# Nanobody replacements against profilin-1

The target is profilin-1 (pfn-1) from Caenorhabditis elegans.

Target sequence: MSGWNAYIDTMTAAAPSIKRCAIVGAADGSVWARTEADNVFKASEEELKTFVALFNDVTQVPAKGADIEGVHYVVPRTEESLIFGKKENTGFFAVKTKSAVLIAVYEGPNEVAAQVRKAVESMQTYLNNAGY

Starting nanobody, numbered sequentially along the chain: QVQLQESGGGLVQPGGSLRLSCAASGFTFDDYYMYWVRQAPEKGLEWVSTISSSGSYTYYADSVKGRFTVSRDNAKNTLYLQMNSLKPEDAAQYYCAADIYESGYPDYRGQGTQVTVSS

Predicted starting complex, target first:
Amino acid sequence: MSGWNAYIDTMTAAAPSIKRCAIVGAADGSVWARTEADNVFKASEEELKTFVALFNDVTQVPAKGADIEGVHYVVPRTEESLIFGKKENTGFFAVKTKSAVLIAVYEGPNEVAAQVRKAVESMQTYLNNAGY
Amino acid sequence: QVQLQESGGGLVQPGGSLRLSCAASGFTFDDYYMYWVRQAPEKGLEWVSTISSSGSYTYYADSVKGRFTVSRDNAKNTLYLQMNSLKPEDAAQYYCAADIYESGYPDYRGQGTQVTVSS
Repeated sequence: MSGWNAYIDTMTAAAPSIKRCAIVGAADGSVWARTEADNVFKASEEELKTFVALFNDVTQVPAKGADIEGVHYVVPRTEESLIFGKKENTGFFAVKTKSAVLIAVYEGPNEVAAQVRKAVESMQTYLNNAGY
Repeated sequence: QVQLQESGGGLVQPGGSLRLSCAASGFTFDDYYMYWVRQAPEKGLEWVSTISSSGSYTYYADSVKGRFTVSRDNAKNTLYLQMNSLKPEDAAQYYCAADIYESGYPDYRGQGTQVTVSS
């Protein structure tokens, strides 16, 4: 937990509009680190297991959307290792690395969302290069 | 200046077909994902379809999958939506939309074109 918390801190510092985020195991959705205290990332073990399985075939996700923290998001497109979620003025980005899924929940307009995407993709690249 | 102009709406009977077009200018059309969204009276915007910049990937809302087909002609800077087997529930103002900020959700749309489905 302590080592993985540094990556949480890095992402939230890079994009302050991130309200909550987590790093979870790609195989089973187990929580490796998450925002805590005032901004606890709250998703059940069952929800996270279902969520990470979406990366087995991201092309199927847009038809049904996705759920995180009990909130349903429309998913208007995906990329091989990236799922976008949107609901009103809030949304999420989720990216897959070799071993993990990074989830960031934000609030704000589309230019804010673009900043969150860049921060999450930068961490994705870093973890992949480090073998995770 | 980004400009999106929809056309091809109209009145159609249930079960009928329409083809919507969207002429785009003011940006490099073939660099961007394009979207169709719609709005029925007293309802919020509803995402309908997405197409990748090259046209290689298409995505549809569950309510239209199998009935609607999105396509694009990058040489003509034009986006299309072929709507078949239209239902009264499809009646709405249809908007062509682009994701200029590359956030994954469209942030720019045209004035729209009206689709009315009635017997």

However plausible they seem, the structures and binding effects described here are computed predictions, not measurements.

## Step 1: Y33E+A61K

Q: Binder Tyr33, in CDR1, rests against target Arg77, while framework Ala61 has no lasting contact. What does Y33E+A61K do?

A: The variant ranks far worse and is dropped. No reliable binding arrangement emerges. Glutamate may be a poor substitute for a ring lying against arginine, despite its complementary charge, but the two replacements cannot be judged separately.

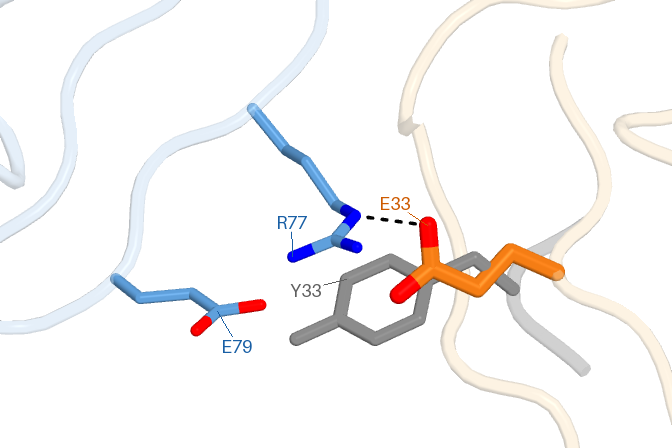
Y33E with target Arg77 and Glu79, showing the old side chain in gray, the new one in orange and target residues in blue. In every panel, a dashed line is a polar contact in that particular model; the text goes by what most predictions agree on, which may be fewer bonds.

## Step 2: A61K+Y105F+P106T

Q: In the binder's CDR3, Tyr105 touches target Pro76 and Lys86, and the backbones of Tyr105 and Pro106 hydrogen-bond to target Asn110. How does A61K+Y105F+P106T fare?

A: It is predicted to bind far worse, so the starting nanobody remains the working design. Its placement on the target is uncertain. Losing the rigid proline might loosen the loop, although that replacement is not tested alone.

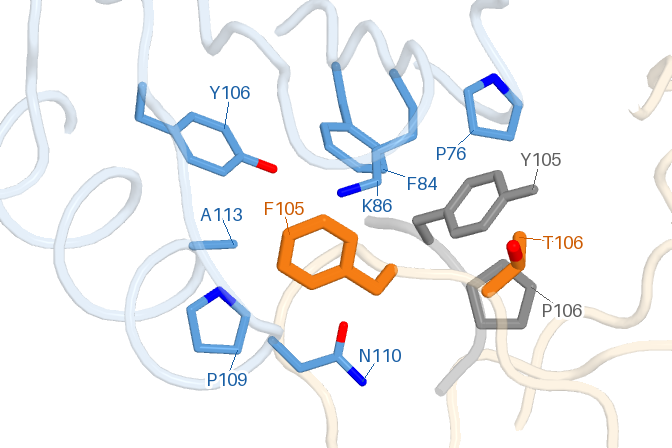
Y105F+P106T with target residues including Pro76, Phe84, Lys86 and Asn110.

## Step 3: A61K+S103F

Q: Binder Ser103, in CDR3, sits against target Asn110 and Ala113. What follows from A61K+S103F?

A: Predicted affinity is far lower, and neither replacement is kept. The complex cannot be modelled with confidence. Phenylalanine may be too bulky beside this target helix, though Lys61 could also contribute.

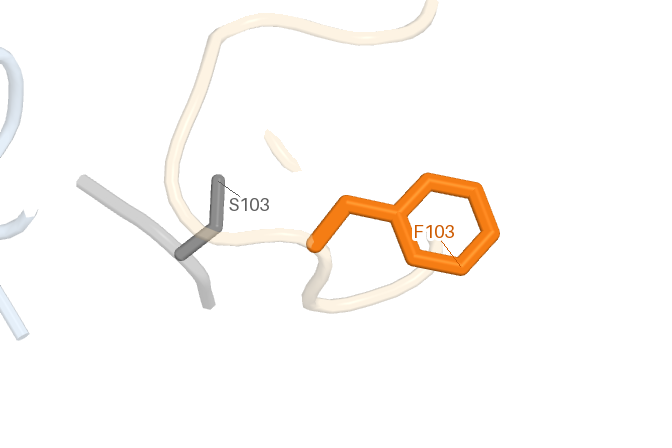
S103F, with the old binder overlaid on the new pose and no target residue close enough to draw.

## Step 4: A61K+Y101F

Q: Binder Tyr101, in CDR3, lies against target Asn110 and Glu111. A61K+Y101F removes its hydroxyl and adds the framework lysine. What is the result?

A: This pair ranks far worse and is set aside. There is no dependable structure to explain why. Every variant so far shares Lys61, so the loss cannot be pinned on the hydroxyl.

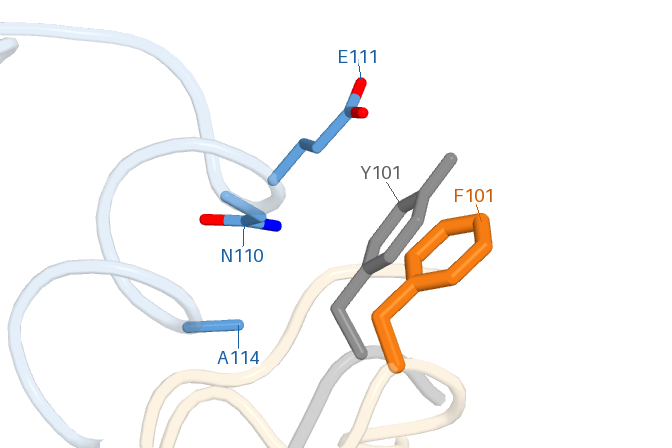
Y101F with target Asn110, Glu111 and Ala114.

## Step 5: T50V+A61K+Y105F

Q: Binder Thr50, in CDR2, hydrogen-bonds to the backbone of target Pro76, and binder Tyr105 touches target Pro76 and Lys86. How does T50V+A61K+Y105F compare with the working design?

A: It is expected to be a weaker binder and is not kept. Val50 touches target Arg77 but has no hydroxyl for the old bond. Phe105 contacts target Pro76, Phe84, Gly85, Lys86, Phe93 and Ala113. The binder shifts, and its Tyr35, Trp47 and Tyr59 lose their packing against target Pro76, Pro62 and Arg77, respectively. The Thr50 bond may help hold this face in register.

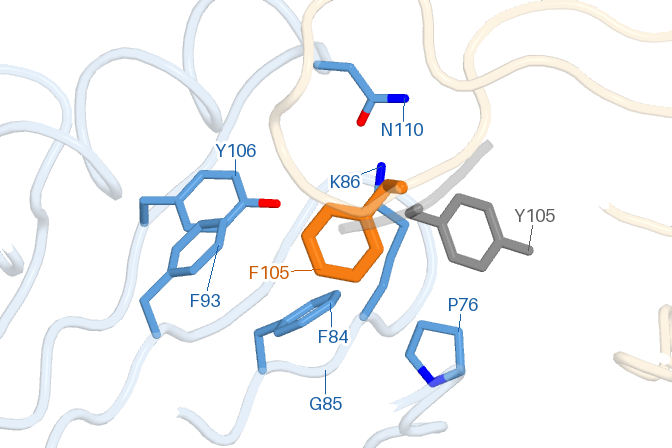
Y105F with target residues including Pro76, Phe84, Lys86 and Phe93.

## Step 6: Y57K+A61K+Y105F

Q: Binder Tyr57, in CDR2, has no persistent target contact, nor does Ala61, while Tyr105 touches target Pro76 and Lys86. What does Y57K+A61K+Y105F do?

A: The variant is predicted to bind far better and becomes the working design. Phe105 packs as in step 5, Lys61 only grazes target Ala63, and Lys57 finds no regular partner. A backbone hydrogen bond to target Arg117 passes from binder Glu102 to Ser103, which stops packing against target Asn110.

A ring without a hydroxyl may suit the nonpolar target Phe84 and Phe93, but step 5 has that ring too. The difference lies in gaining Lys57, retaining Thr50, or both. Lys61 is evidently tolerable in this combination.

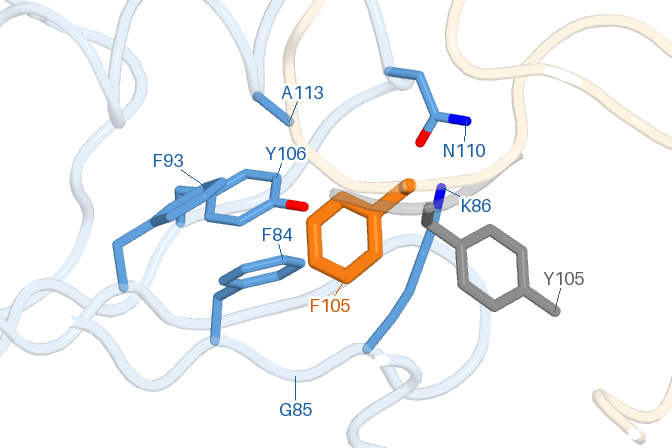
Y105F with target residues including Phe84, Lys86, Phe93 and Ala113.

## Step 7: Y33H+K57Y

Q: Binder Tyr33 still rests on target Arg77, and binder Lys57 has no lasting contact. What happens with Y33H+K57Y?

A: Predicted affinity is far lower, and the working design stands. The binder docks differently, with His33 just brushing target Gly3 and Tyr57 making no stable contact. The smaller ring may cover Arg77 less well, but losing Lys57 could also be responsible.

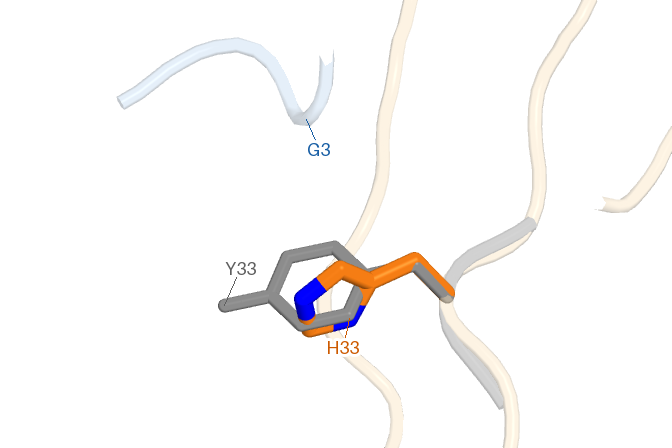
Y33H with target Gly3, the old binder overlaid on the new pose.

## Step 8: K57Y+P106A

Q: The backbone of binder Pro106 hydrogen-bonds to target Asn110. How does K57Y+P106A, which also restores the CDR2 tyrosine, fare?

A: It ranks far worse and is discarded. No trustworthy placement is found. Alanine may leave CDR3 too flexible, which would fit step 2, though the reversion at position 57 clouds that reading.

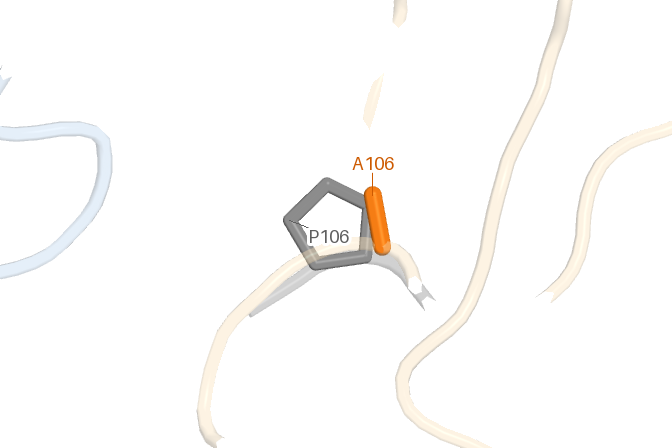
P106A, with no target residue near enough to draw.

## Step 9: D30S+K57Y

Q: Neither binder Asp30, in CDR1, nor Lys57 consistently touches the target. What comes of D30S+K57Y?

A: The variant is expected to be a far weaker binder and is dropped. Neither new residue makes a lasting contact, yet the binder shifts and its Pro106 loses the bond to target Asn110. Contacts at the replaced sites do not explain this. Steps 7 to 9 all share K57Y, suggesting that position 57 matters indirectly, perhaps through charge.

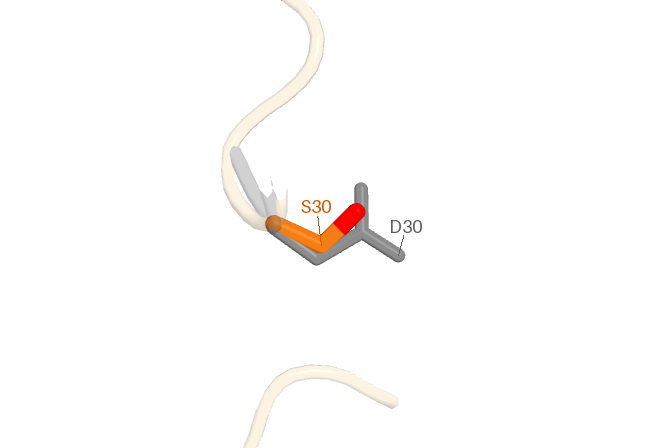
D30S, with the old binder overlaid on the new pose and no target residue within drawing range.

## Step 10: Y33W+D99N

Q: Target Arg77 packs against binder Tyr33 and forms a salt bridge with Asp99 in CDR3. What does Y33W+D99N do?

A: It is predicted to bind far worse, leaving the working design unchanged. The modelled complex is unreliable. Neutral asparagine cannot form the salt bridge, a plausible cause, although the ring at position 33 changes too.

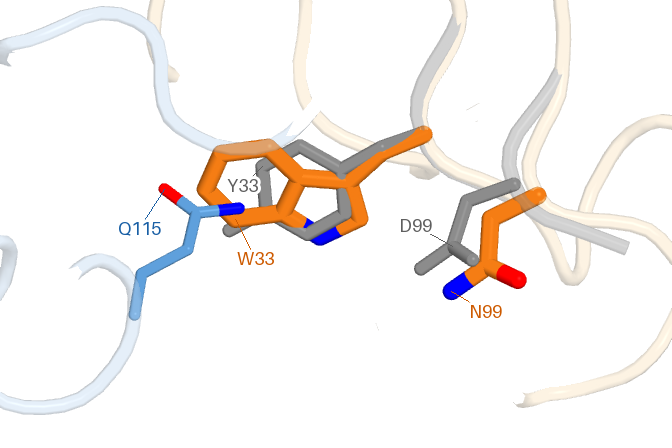
Y33W+D99N with target Gln115, the old binder overlaid on the new pose.

## Step 11: Y33W+D99E+S103V

Q: Binder Tyr33 and Asp99 engage target Arg77. Binder Ser103 touches target Ala113 and Ala114 and bonds through its backbone to target Arg117. How does Y33W+D99E+S103V compare?

A: Predicted affinity is higher, and all three replacements are carried forward. Trp33 lies against target Arg77, Glu99 keeps the salt bridge, and Val103 fits against target Phe93, Asn110, Ala113 and Ala114. Binder Phe105 gives up target Phe93 and Ala113, binder Tyr59 gains target Thr59, and binder Glu102 recovers its bond to target Arg117.

Because Trp33 is tolerated here, the missing charge becomes the likelier problem in step 10. Valine may supply nonpolar surface without phenylalanine's bulk, but no single replacement can take the credit.

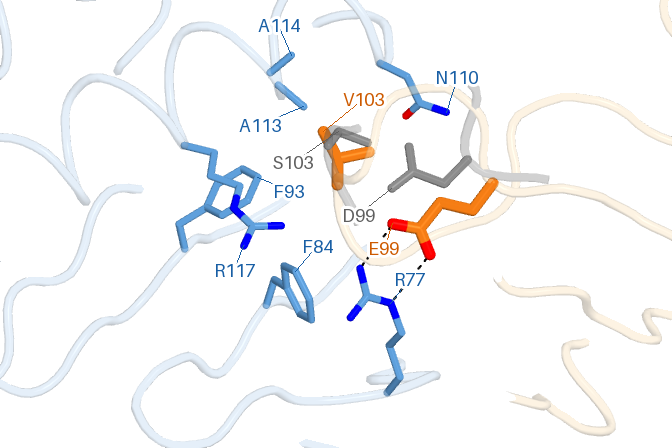
S103V+D99E with target residues including Arg77, Phe93, Ala113 and Ala114.

## Step 12: F105W

Q: Binder Phe105 now rests against target Pro76 and Lys86. What is the effect of F105W?

A: It ranks slightly better and joins the working design. Trp105 keeps both contacts, reaches target Val74 and makes a backbone hydrogen bond to target Asn110. The larger ring probably covers a little more of the target's sheet.

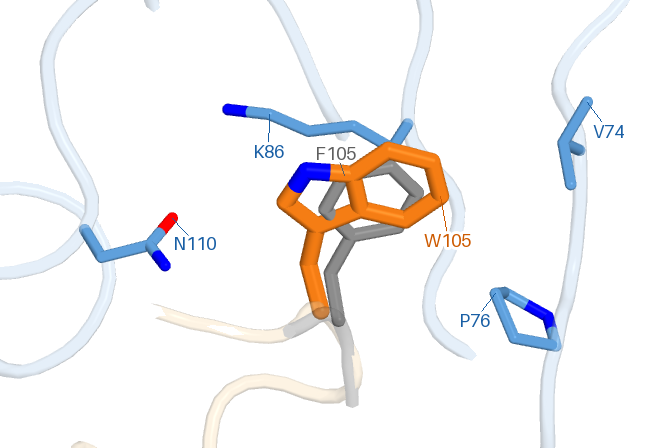
F105W with target Val74, Pro76, Lys86 and Asn110.

## Step 13: Y35Q+Y101K+W105E+D107R

Q: Binder Tyr35, in CDR1, touches target Pro76. In CDR3, Tyr101 meets target Asn110 and Glu111, Trp105 covers target Val74, Pro76 and Lys86, and Asp107 hydrogen-bonds to target Asn110. What follows from Y35Q+Y101K+W105E+D107R?

A: A far weaker binder is expected, and none of these is kept. No convincing complex forms in the prediction. Although Lys101 and Glu105 might seem to complement target Glu111 and Lys86, removing three aromatic side chains probably sacrifices too much packing.

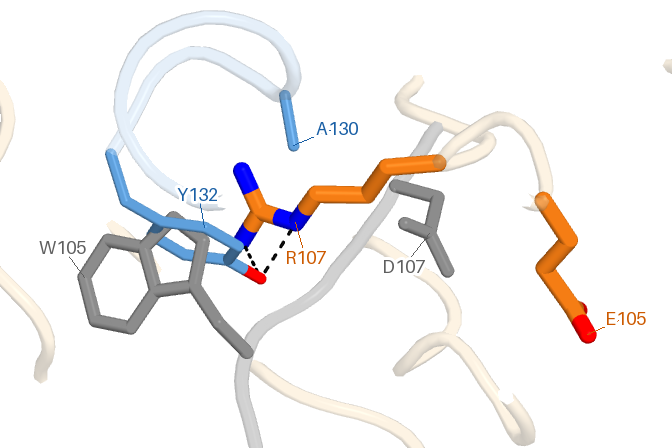
W105E+D107R with target Ala130 and Tyr132, the old binder overlaid on the new pose.

## Step 14: S52D+K57R+I100E+Y101H+E102D

Q: Binder Ser52 and Lys57 in CDR2 and Ile100 in CDR3 lack lasting contacts. Binder Tyr101 touches target Asn110 and Glu111, and the backbone of binder Glu102 bonds to target Arg117. How does S52D+K57R+I100E+Y101H+E102D fare?

A: It is predicted to bind slightly better and is adopted. His101 and Asp102 preserve the old contacts, while Asp52, Arg57 and Glu100 find no regular partners. Binder Asp62, in the framework, newly touches target Lys64. That contact or the altered charge may help, but the small gain has no clear source.

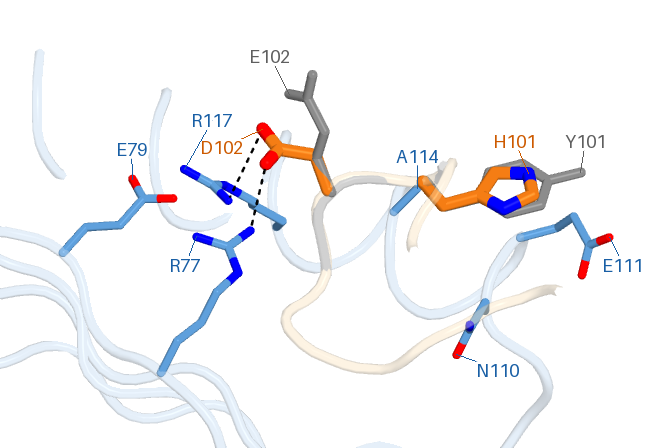
Y101H+E102D with target residues including Asn110, Glu111, Ala114 and Arg117.

## The resulting design

The design from step 14 is the best overall. It ranks far better than the starting nanobody, and its interface is predicted with confidence.

Final sequence: QVQLQESGGGLVQPGGSLRLSCAASGFTFDDYWMYWVRQAPEKGLEWVSTIDSSGSRTYYKDSVKGRFTVSRDNAKNTLYLQMNSLKPEDAAQYYCAAEEHDVGWPDYRGQGTQVTVSS

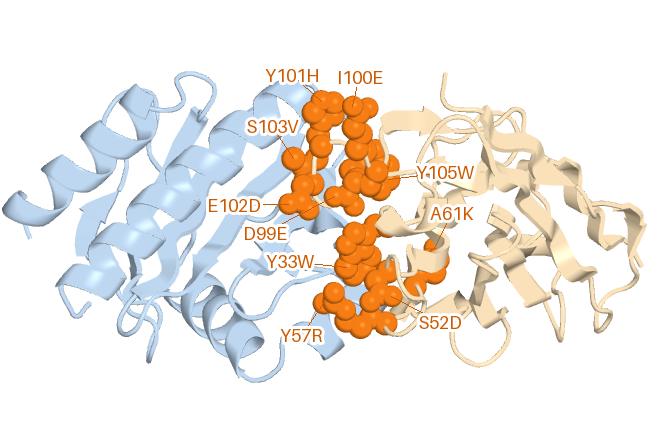
The final complex, with the target in pale blue, the binder in pale orange and side chains that differ from the start as orange spheres.

## What profilin-1 wants from a binder

Around target Arg77, the predictions favor a large aromatic at binder position 33 and an acid at 99. They also favor aromatic cover for the patch around target Pro62, Val74 and Pro76, supplied by binder Tyr35, Trp47, Tyr59 and position 105, where tryptophan has a slight edge over phenylalanine. Binder Thr50 adds a hydrogen bond to the target backbone.

Along the target helix from Asn110 to Arg117, the favored binders carry a ring at 101, a compact side chain such as valine at 103, Pro106 and Asp107, with the CDR3 backbone supplying hydrogen bonds. They also have lysine or arginine at 57, although no direct contact explains this.

The predictions argue against neutralizing binder position 99, placing a bulky ring at 103, replacing Thr50 or Pro106, restoring Tyr57, or trading interface aromatics for charged side chains. Each of these cautions is inferred from replacements made in combination.